Side-chain choices in a minibinder against a Shewanella isomerase

The surface covered by this binder lay mainly along two helices of 5-carboxymethyl-2-hydroxymuconate isomerase from Shewanella. It combined alanines, threonines and leucines with polar side chains, including several glutamates. The binder was a helical miniprotein of 63 residues.

Target sequence: MPHVIIEYSTNVAAEIDISQLVETAHEAAIATDLFNPDAVKSRAYSCADYVLGTGKINSFIHICVRIMPGRTEAQKQLLTNTVFEAVNALAPQVGGLSVETCDLHKESYRKK

Starting binder sequence: SLMEEALRLVEEYAKVSKRFAEGLRGRIESKVEENKGKDEELIEAFYKVMINFLQRFLERAAQ

This is the structural model for those sequences.
């Protein structure tokens, strides 16, 4: 049910193994024990076209973890903090790192 | 302590990936300093999760 969605500037791939990035974010989400491990689905998208603020950083990773509603503020903070710290440990040279969590609309969500 | 256990696992993981392990050590240690005297329950939860995270990676490396 959780979706771990990673967007990164394409220049990150020269510094970081993207498969390892996806695995790291995926395992960080699982490690929180908030989810059934079998339900976590994770992927990354390369961004060839981007502009970052005023140009003081030249690379980014942005992660959205989409979850069902009902988690507490503390659970959400644990989730985003864990993913942030694990990815930051892997990719300290990447200039921008951000992690968010978004509640899905429960009544309209369908999965196989 | 949970921090000490997490750091012990980081040292074990350093045998698999030294660079990533160094990064993890830094983040775990920084969390102590950033949260000194603050929400102890959230900090303990973070360390428990980091232990779980490291155990999963160590298990995969052993396969």

All complexes described here were modeled, and the binding outcomes are predictions drawn from them, not measurements.

At the start, the binder's second helix ran along the target from Asn81 to Leu90. Its third helix reached both the Glu23 to Asp33 stretch of the target and the Leu78 to Ala86 stretch. Each candidate was made from the running best, initially the starting design, and compared with it. Mutations always refer to binder residues.

The first candidate, Phe20→Val + Phe53→Asp, had far weaker predicted binding. Phe20, on the binder's second helix, had rested against target Ala89 and Leu90, while Phe53, on its third, had covered target Glu27, Ala28 and Ala86. The candidate could not be placed reliably on the target. Losing two rings and bringing a carboxylate near Glu27 could both have contributed.

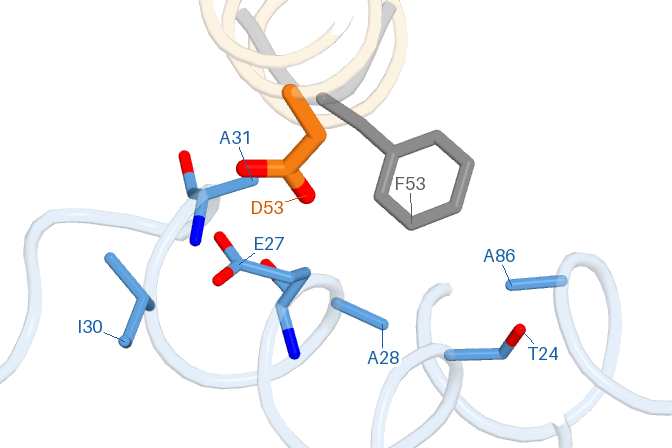
Phe53→Asp is laid onto the earlier design's pose, with the old side chain gray, the new one orange, and target residues including Glu27, Ala28 and Ala86 blue. Only one of the repeated predictions is pictured each time, with dashes for its possible hydrogen bonds; only those that persist from model to model count as bonds in the text.

Phe20→Gln + Arg56→Tyr greatly reduced predicted binding. Glutamine put a polar amide where the ring had met target Ala89 and Leu90. On the binder's third helix, tyrosine replaced an arginine that had formed a salt bridge with target Glu27 and touched Ile30. No dependable pose emerged, and the two effects could not be separated.

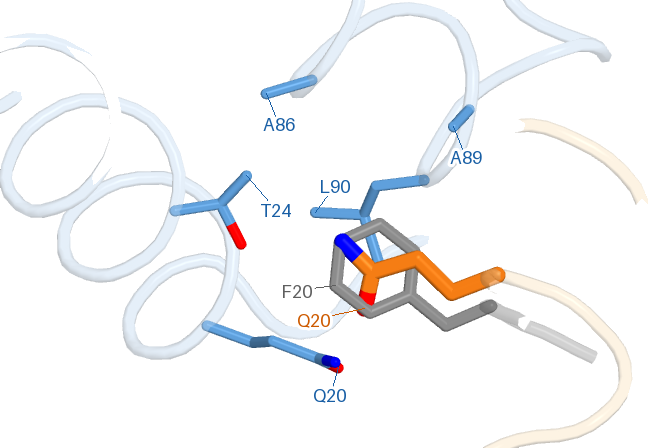
Phe20→Gln is shown beside target Ala86, Ala89 and Leu90.

With Phe20→Asp alone, predicted binding was far weaker. The binder's placement became uncertain, probably because a short, charged side chain could not cover target Ala89 and Leu90 as the ring had, and would be costly to shield from water.

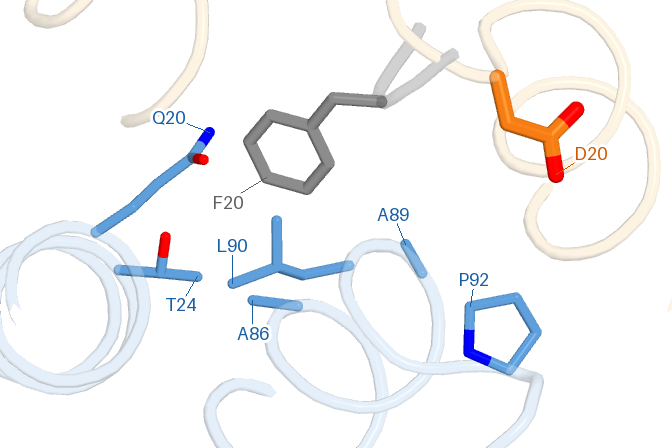
Phe20→Asp is overlaid on the earlier pose near target Ala86, Ala89 and Leu90.

Lys31→Phe improved predicted binding and became part of the running best. The lysine, on the binder's second helix, had made a hydrogen bond to target Asn81 and a salt bridge with Glu85. Phenylalanine gave up both bonds and lay against the same residues. Exposed polar bonds compete with water and often yield little, so a rigid ring covering these side chains may have been worth more.

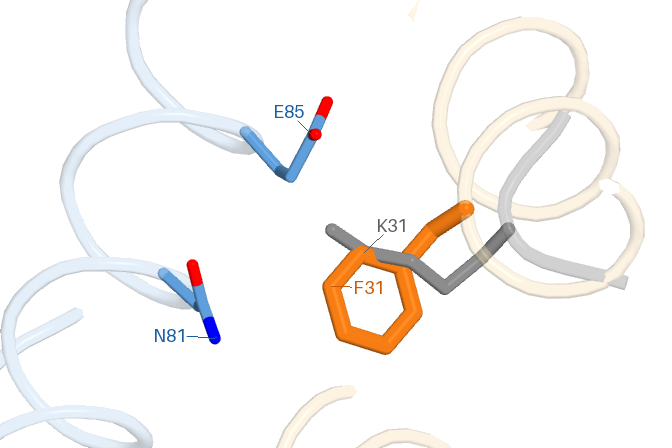
Lys31→Phe is shown with target Asn81 and Glu85.

Predicted binding fell sharply with Arg27→Lys. Arginine, on the binder's second helix, had stretched across target Glu85, Asn88 and Ala89. Lysine kept the salt bridge with Glu85 but no longer reached the other two. Binder Phe31 also lost target Asn81, and binder Phe57 lost target Glu23. Since the charge was conserved, arginine's length and broad guanidinium group were the likely advantage.

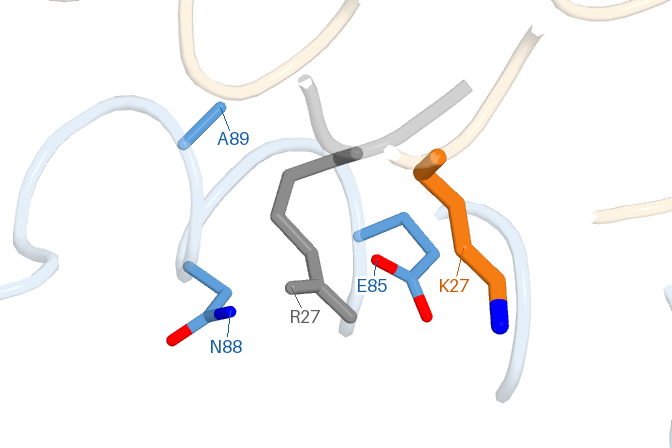
Arg27→Lys appears alongside target Glu85, Asn88 and Ala89.

Leu24→Tyr made predicted binding much weaker. Leucine had sat against target Ala89 from the binder's second helix, and its replacement left no trustworthy model of the complex. The longer, stiffer side chain may not have fitted so close to the target helix.

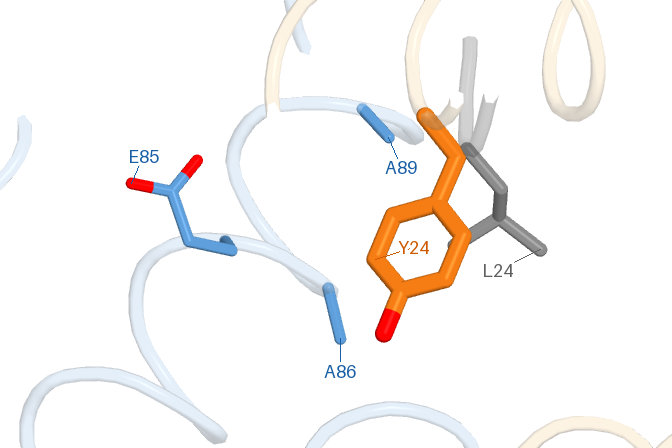
Leu24→Tyr is shown near target Glu85, Ala86 and Ala89.

For Gly23→Leu + Phe31→Tyr, predicted binding was greatly reduced. Gly23, on the binder's second helix, had only grazed target Ala89, whereas leucine contacted Ala89 and Pro92. The tyrosine stayed against target Glu85 and hydrogen-bonded to Asn81. Binder Leu42 gained target Gln77, but binder Arg27 lost target Asn88. These mostly plausible contacts did not readily explain so large a decline.

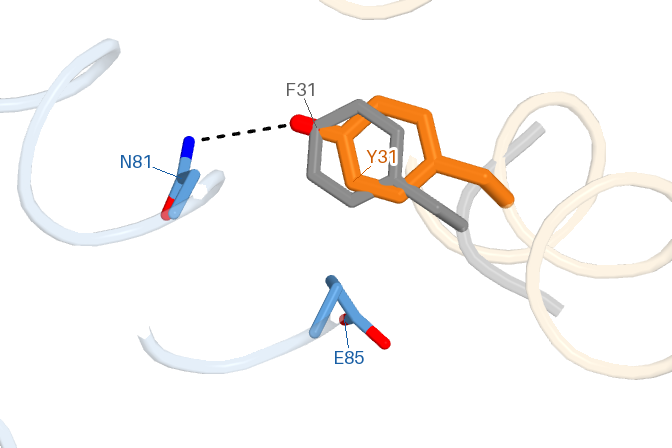
Phe31→Tyr is drawn with target Asn81 and Glu85.

Phe20→Val, this time alone, gave far weaker predicted binding. No reliable pose was found. Valine is hydrophobic but short and branched near the backbone, which suggested that covering target Ala89 and Leu90 required reach as well as nonpolar character.

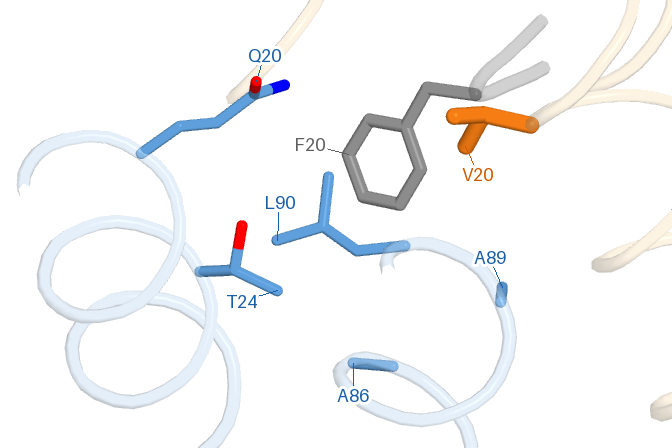
Phe20→Val is shown facing target Ala86, Ala89 and Leu90.

The candidate Phe20→Lys + Arg56→Lys was predicted to bind much more weakly. Its position on the target was unresolved. Lysine could in principle have preserved the salt bridge from binder position 56 to target Glu27, but at position 20 it brought charge to a nonpolar patch. Given the single mutations there, losing the ring could have been enough.

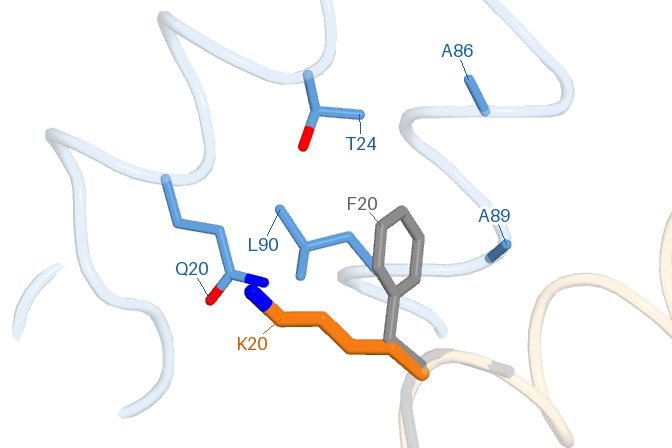
Phe20→Lys is laid onto the earlier pose beside target Ala86, Ala89 and Leu90.

A large reduction in predicted binding followed Arg19→Ser + Phe53→Asn. Arg19, on the binder's second helix, had only brushed target Leu90 and Gln93, while binder Phe53 had nestled among target Thr24, Glu27, Ala28 and Ala86. The new contacts could not be established. Exchanging that ring for a small amide seemed the likelier cause, although neither mutation was isolated.

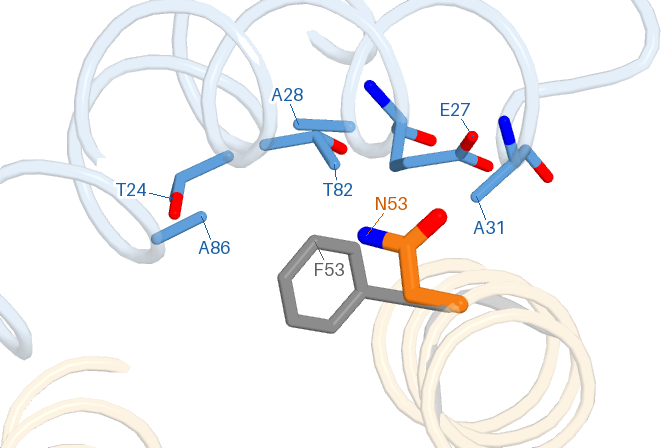
Phe53→Asn is superimposed on the earlier pose among target Thr24, Glu27, Ala28 and Ala86.

Phe31→Thr + Phe53→Trp also left predicted binding far weaker. The model settled on no convincing arrangement. Threonine offered less surface to target Asn81 and Glu85, and tryptophan may have been too bulky for the space by target Ala28 and Ala86. Either could have been responsible.

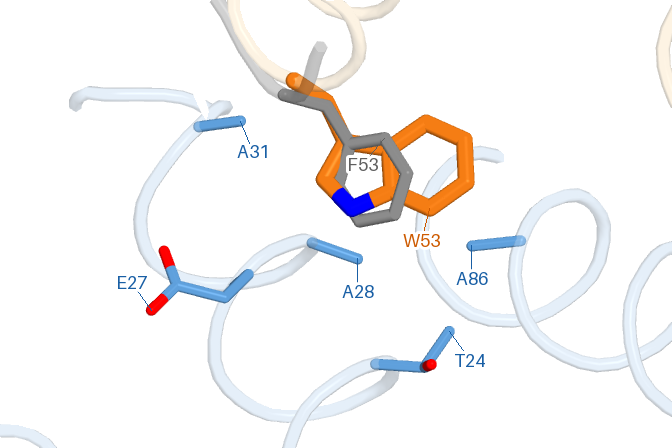
Phe53→Trp is shown among target Thr24, Glu27, Ala28, Ala31 and Ala86.

With Gly23→Tyr, predicted binding dropped steeply. Glycine had made only glancing contact with target Ala89, and the tyrosine variant had no well-defined pose. Together with the earlier candidate carrying leucine here, this suggested that bulk at binder position 23 disturbed the close approach of the helices.

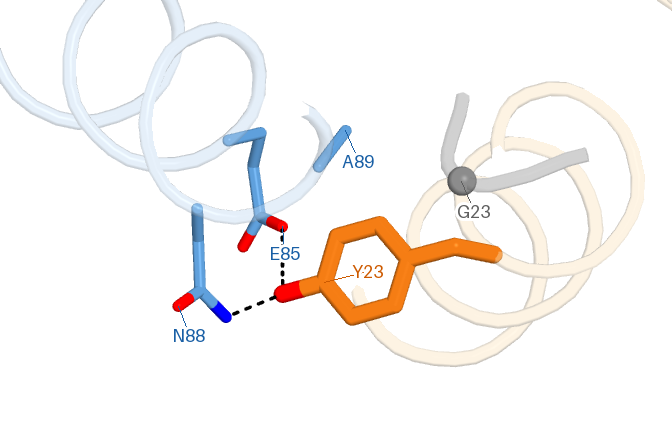
Gly23→Tyr appears next to target Glu85, Asn88 and Ala89.

Predicted binding was much reduced by Leu24→Trp + Val49→Lys. Val49, on the binder's third helix, had fitted among target Ala31, Thr32, Leu78 and Thr82. Lysine would have pushed a long, charged chain into that space, while tryptophan might have crowded target Ala89. Without a credible pose, both explanations remained conjecture.

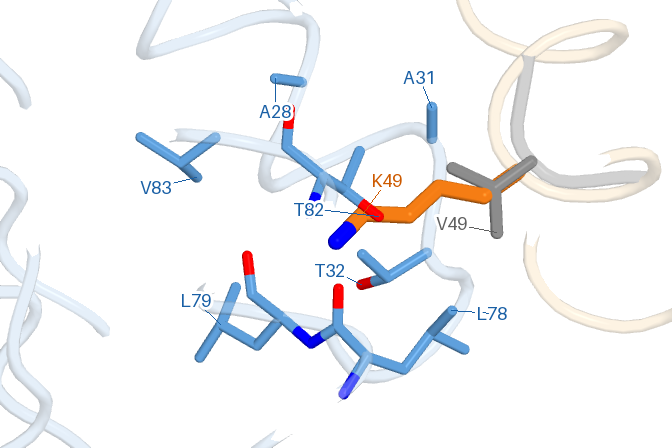
Val49→Lys is laid onto the earlier pose among target Ala31, Thr32, Leu78 and Thr82.

Val49→Ala strengthened predicted binding and was carried forward with Phe31. Alanine only skimmed the target residues that valine had pressed against, but binder Leu42 gained contact with target Gln77, and binder Phe46 with target Thr82. The smaller side chain may have let its neighbors settle closer. Alanine also favors a helix more than valine does.

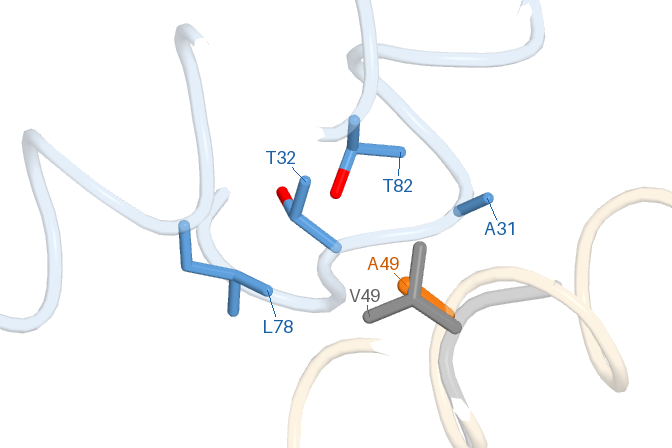
Val49→Ala is shown with target Ala31, Thr32, Leu78 and Thr82.

Ser17→Asp + Phe20→Tyr gave stronger predicted binding, and both mutations joined the running best. Tyrosine kept the ring against target Ala89 and Leu90 and added a hydrogen bond to the backbone of Ala86. In a binder loop, Asp17 lightly touched target Gln20, where serine had made no consistent contact. Binder Phe53 meanwhile lost target Thr24. The added hydrogen bond was a plausible source of the gain, but a contribution from the aspartate could not be excluded.

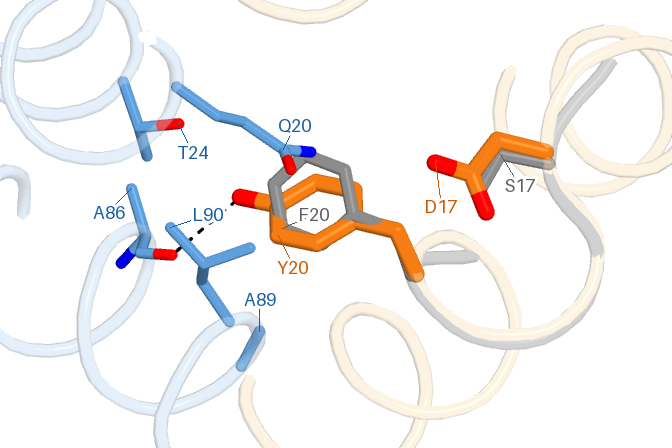
Ser17→Asp and Phe20→Tyr are shown with target Gln20, Ala86, Ala89 and Leu90.

After Ala45→Trp + Arg56→Tyr, predicted binding was essentially unchanged, and the running best was retained. Tryptophan, on the binder's third helix, contacted target Leu78 as alanine had. Tyrosine lay against target Glu27 and hydrogen-bonded to it, replacing arginine's salt bridge and its contact with Ile30. Binder Arg60 also lost its salt bridge to Glu27, and binder Phe53 traded target Ala31 for Thr24. Either both positions were tolerant or opposing effects canceled.

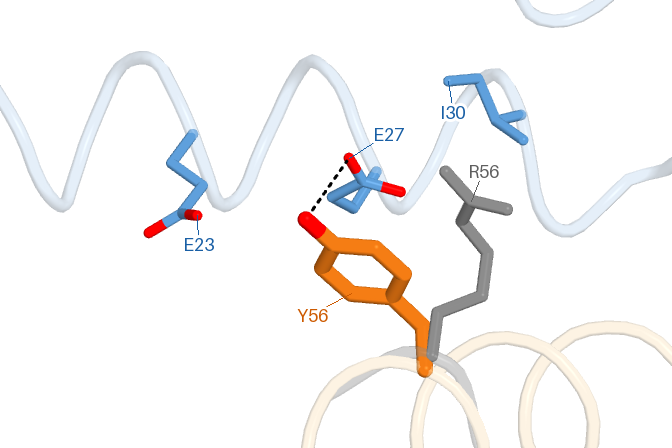
Arg56→Tyr is drawn beside target Glu23, Glu27 and Ile30.

Phe53→Lys greatly weakened predicted binding. The ring had spanned both target helices, touching Glu27, Ala28, Ala31 and Ala86, and without it the binder could not be positioned with confidence. Any attraction to Glu27 apparently failed to repay the lost packing and the cost of placing a charge among alanines.

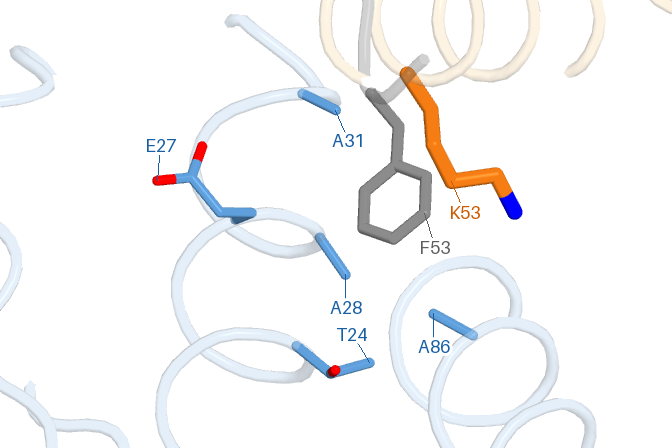
Phe53→Lys is shown among target Glu27, Ala28, Ala31 and Ala86.

With Phe31→Asn + Arg56→Ala, predicted binding was reduced. Asparagine scarcely reached target Asn81 and Glu85, and alanine gave up the salt bridge with target Glu27 and the contact with Ile30. Binder Phe46 gained target Asn81, while binder Phe53 lost target Ala31. Thinner coverage at either mutated site could have accounted for the loss.

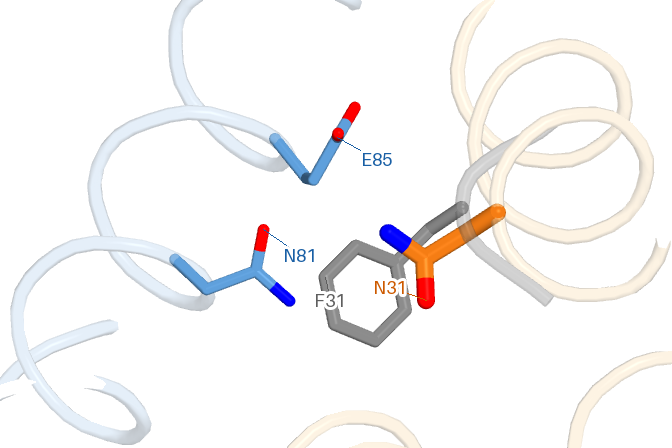
Phe31→Asn appears with target Asn81 and Glu85.

Ala49→Ser left predicted binding about the same, so alanine stayed. In the running best, that alanine now rested against target Thr82, and serine did likewise. Alongside the results for valine and lysine, this suggested that small size mattered more here than strict hydrophobicity.

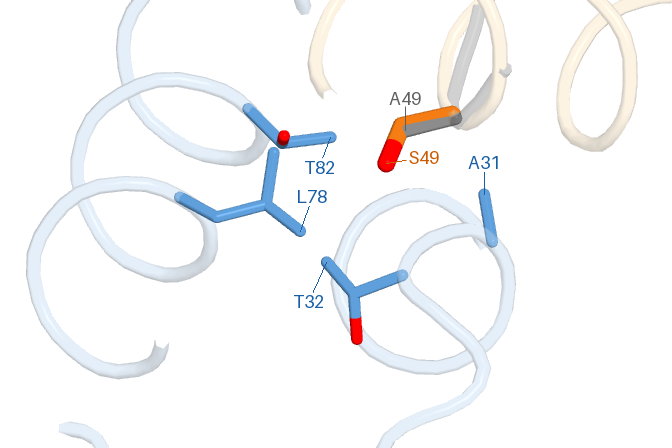
Ala49→Ser is shown near target Ala31, Thr32, Leu78 and Thr82.

The best design overall carried Ser17→Asp + Phe20→Tyr + Lys31→Phe + Val49→Ala. Its predicted binding was far stronger than that of the starting design, and its interface was modeled with confidence.

Final binder sequence: SLMEEALRLVEEYAKVDKRYAEGLRGRIESFVEENKGKDEELIEAFYKAMINFLQRFLERAAQ

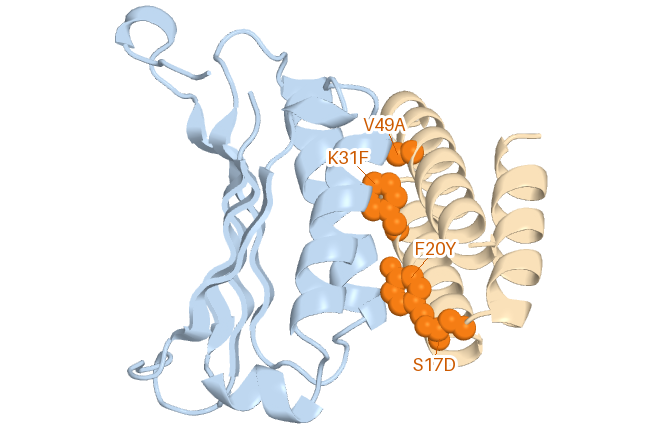
The whole final complex is shown with the target pale blue, the binder pale orange, and the side chains that differ from the start as orange spheres.

Against this target, the predictions favored aromatic rings at three binder positions. Position 20 suited phenylalanine or tyrosine over target Ala89 and Leu90, with tyrosine preferred when introduced together with binder Asp17. Position 53 suited phenylalanine between the target helices, and position 31 suited phenylalanine over target Asn81 and Glu85. Around these rings, the predictions favored arginine at binder position 27 to pair with target Glu85 and reach beyond it, leucine at 24, glycine at 23, and alanine or serine at 49. Binder Arg56 and Arg60 complemented the acidic patch at target Glu23 and Glu27, although the salt bridges to Glu27 were dispensable in one candidate. The predictions argued against replacing the rings at binder positions 20 and 53 with small or charged side chains, shortening Arg27 to lysine, and adding bulk at positions 23, 24 or 49.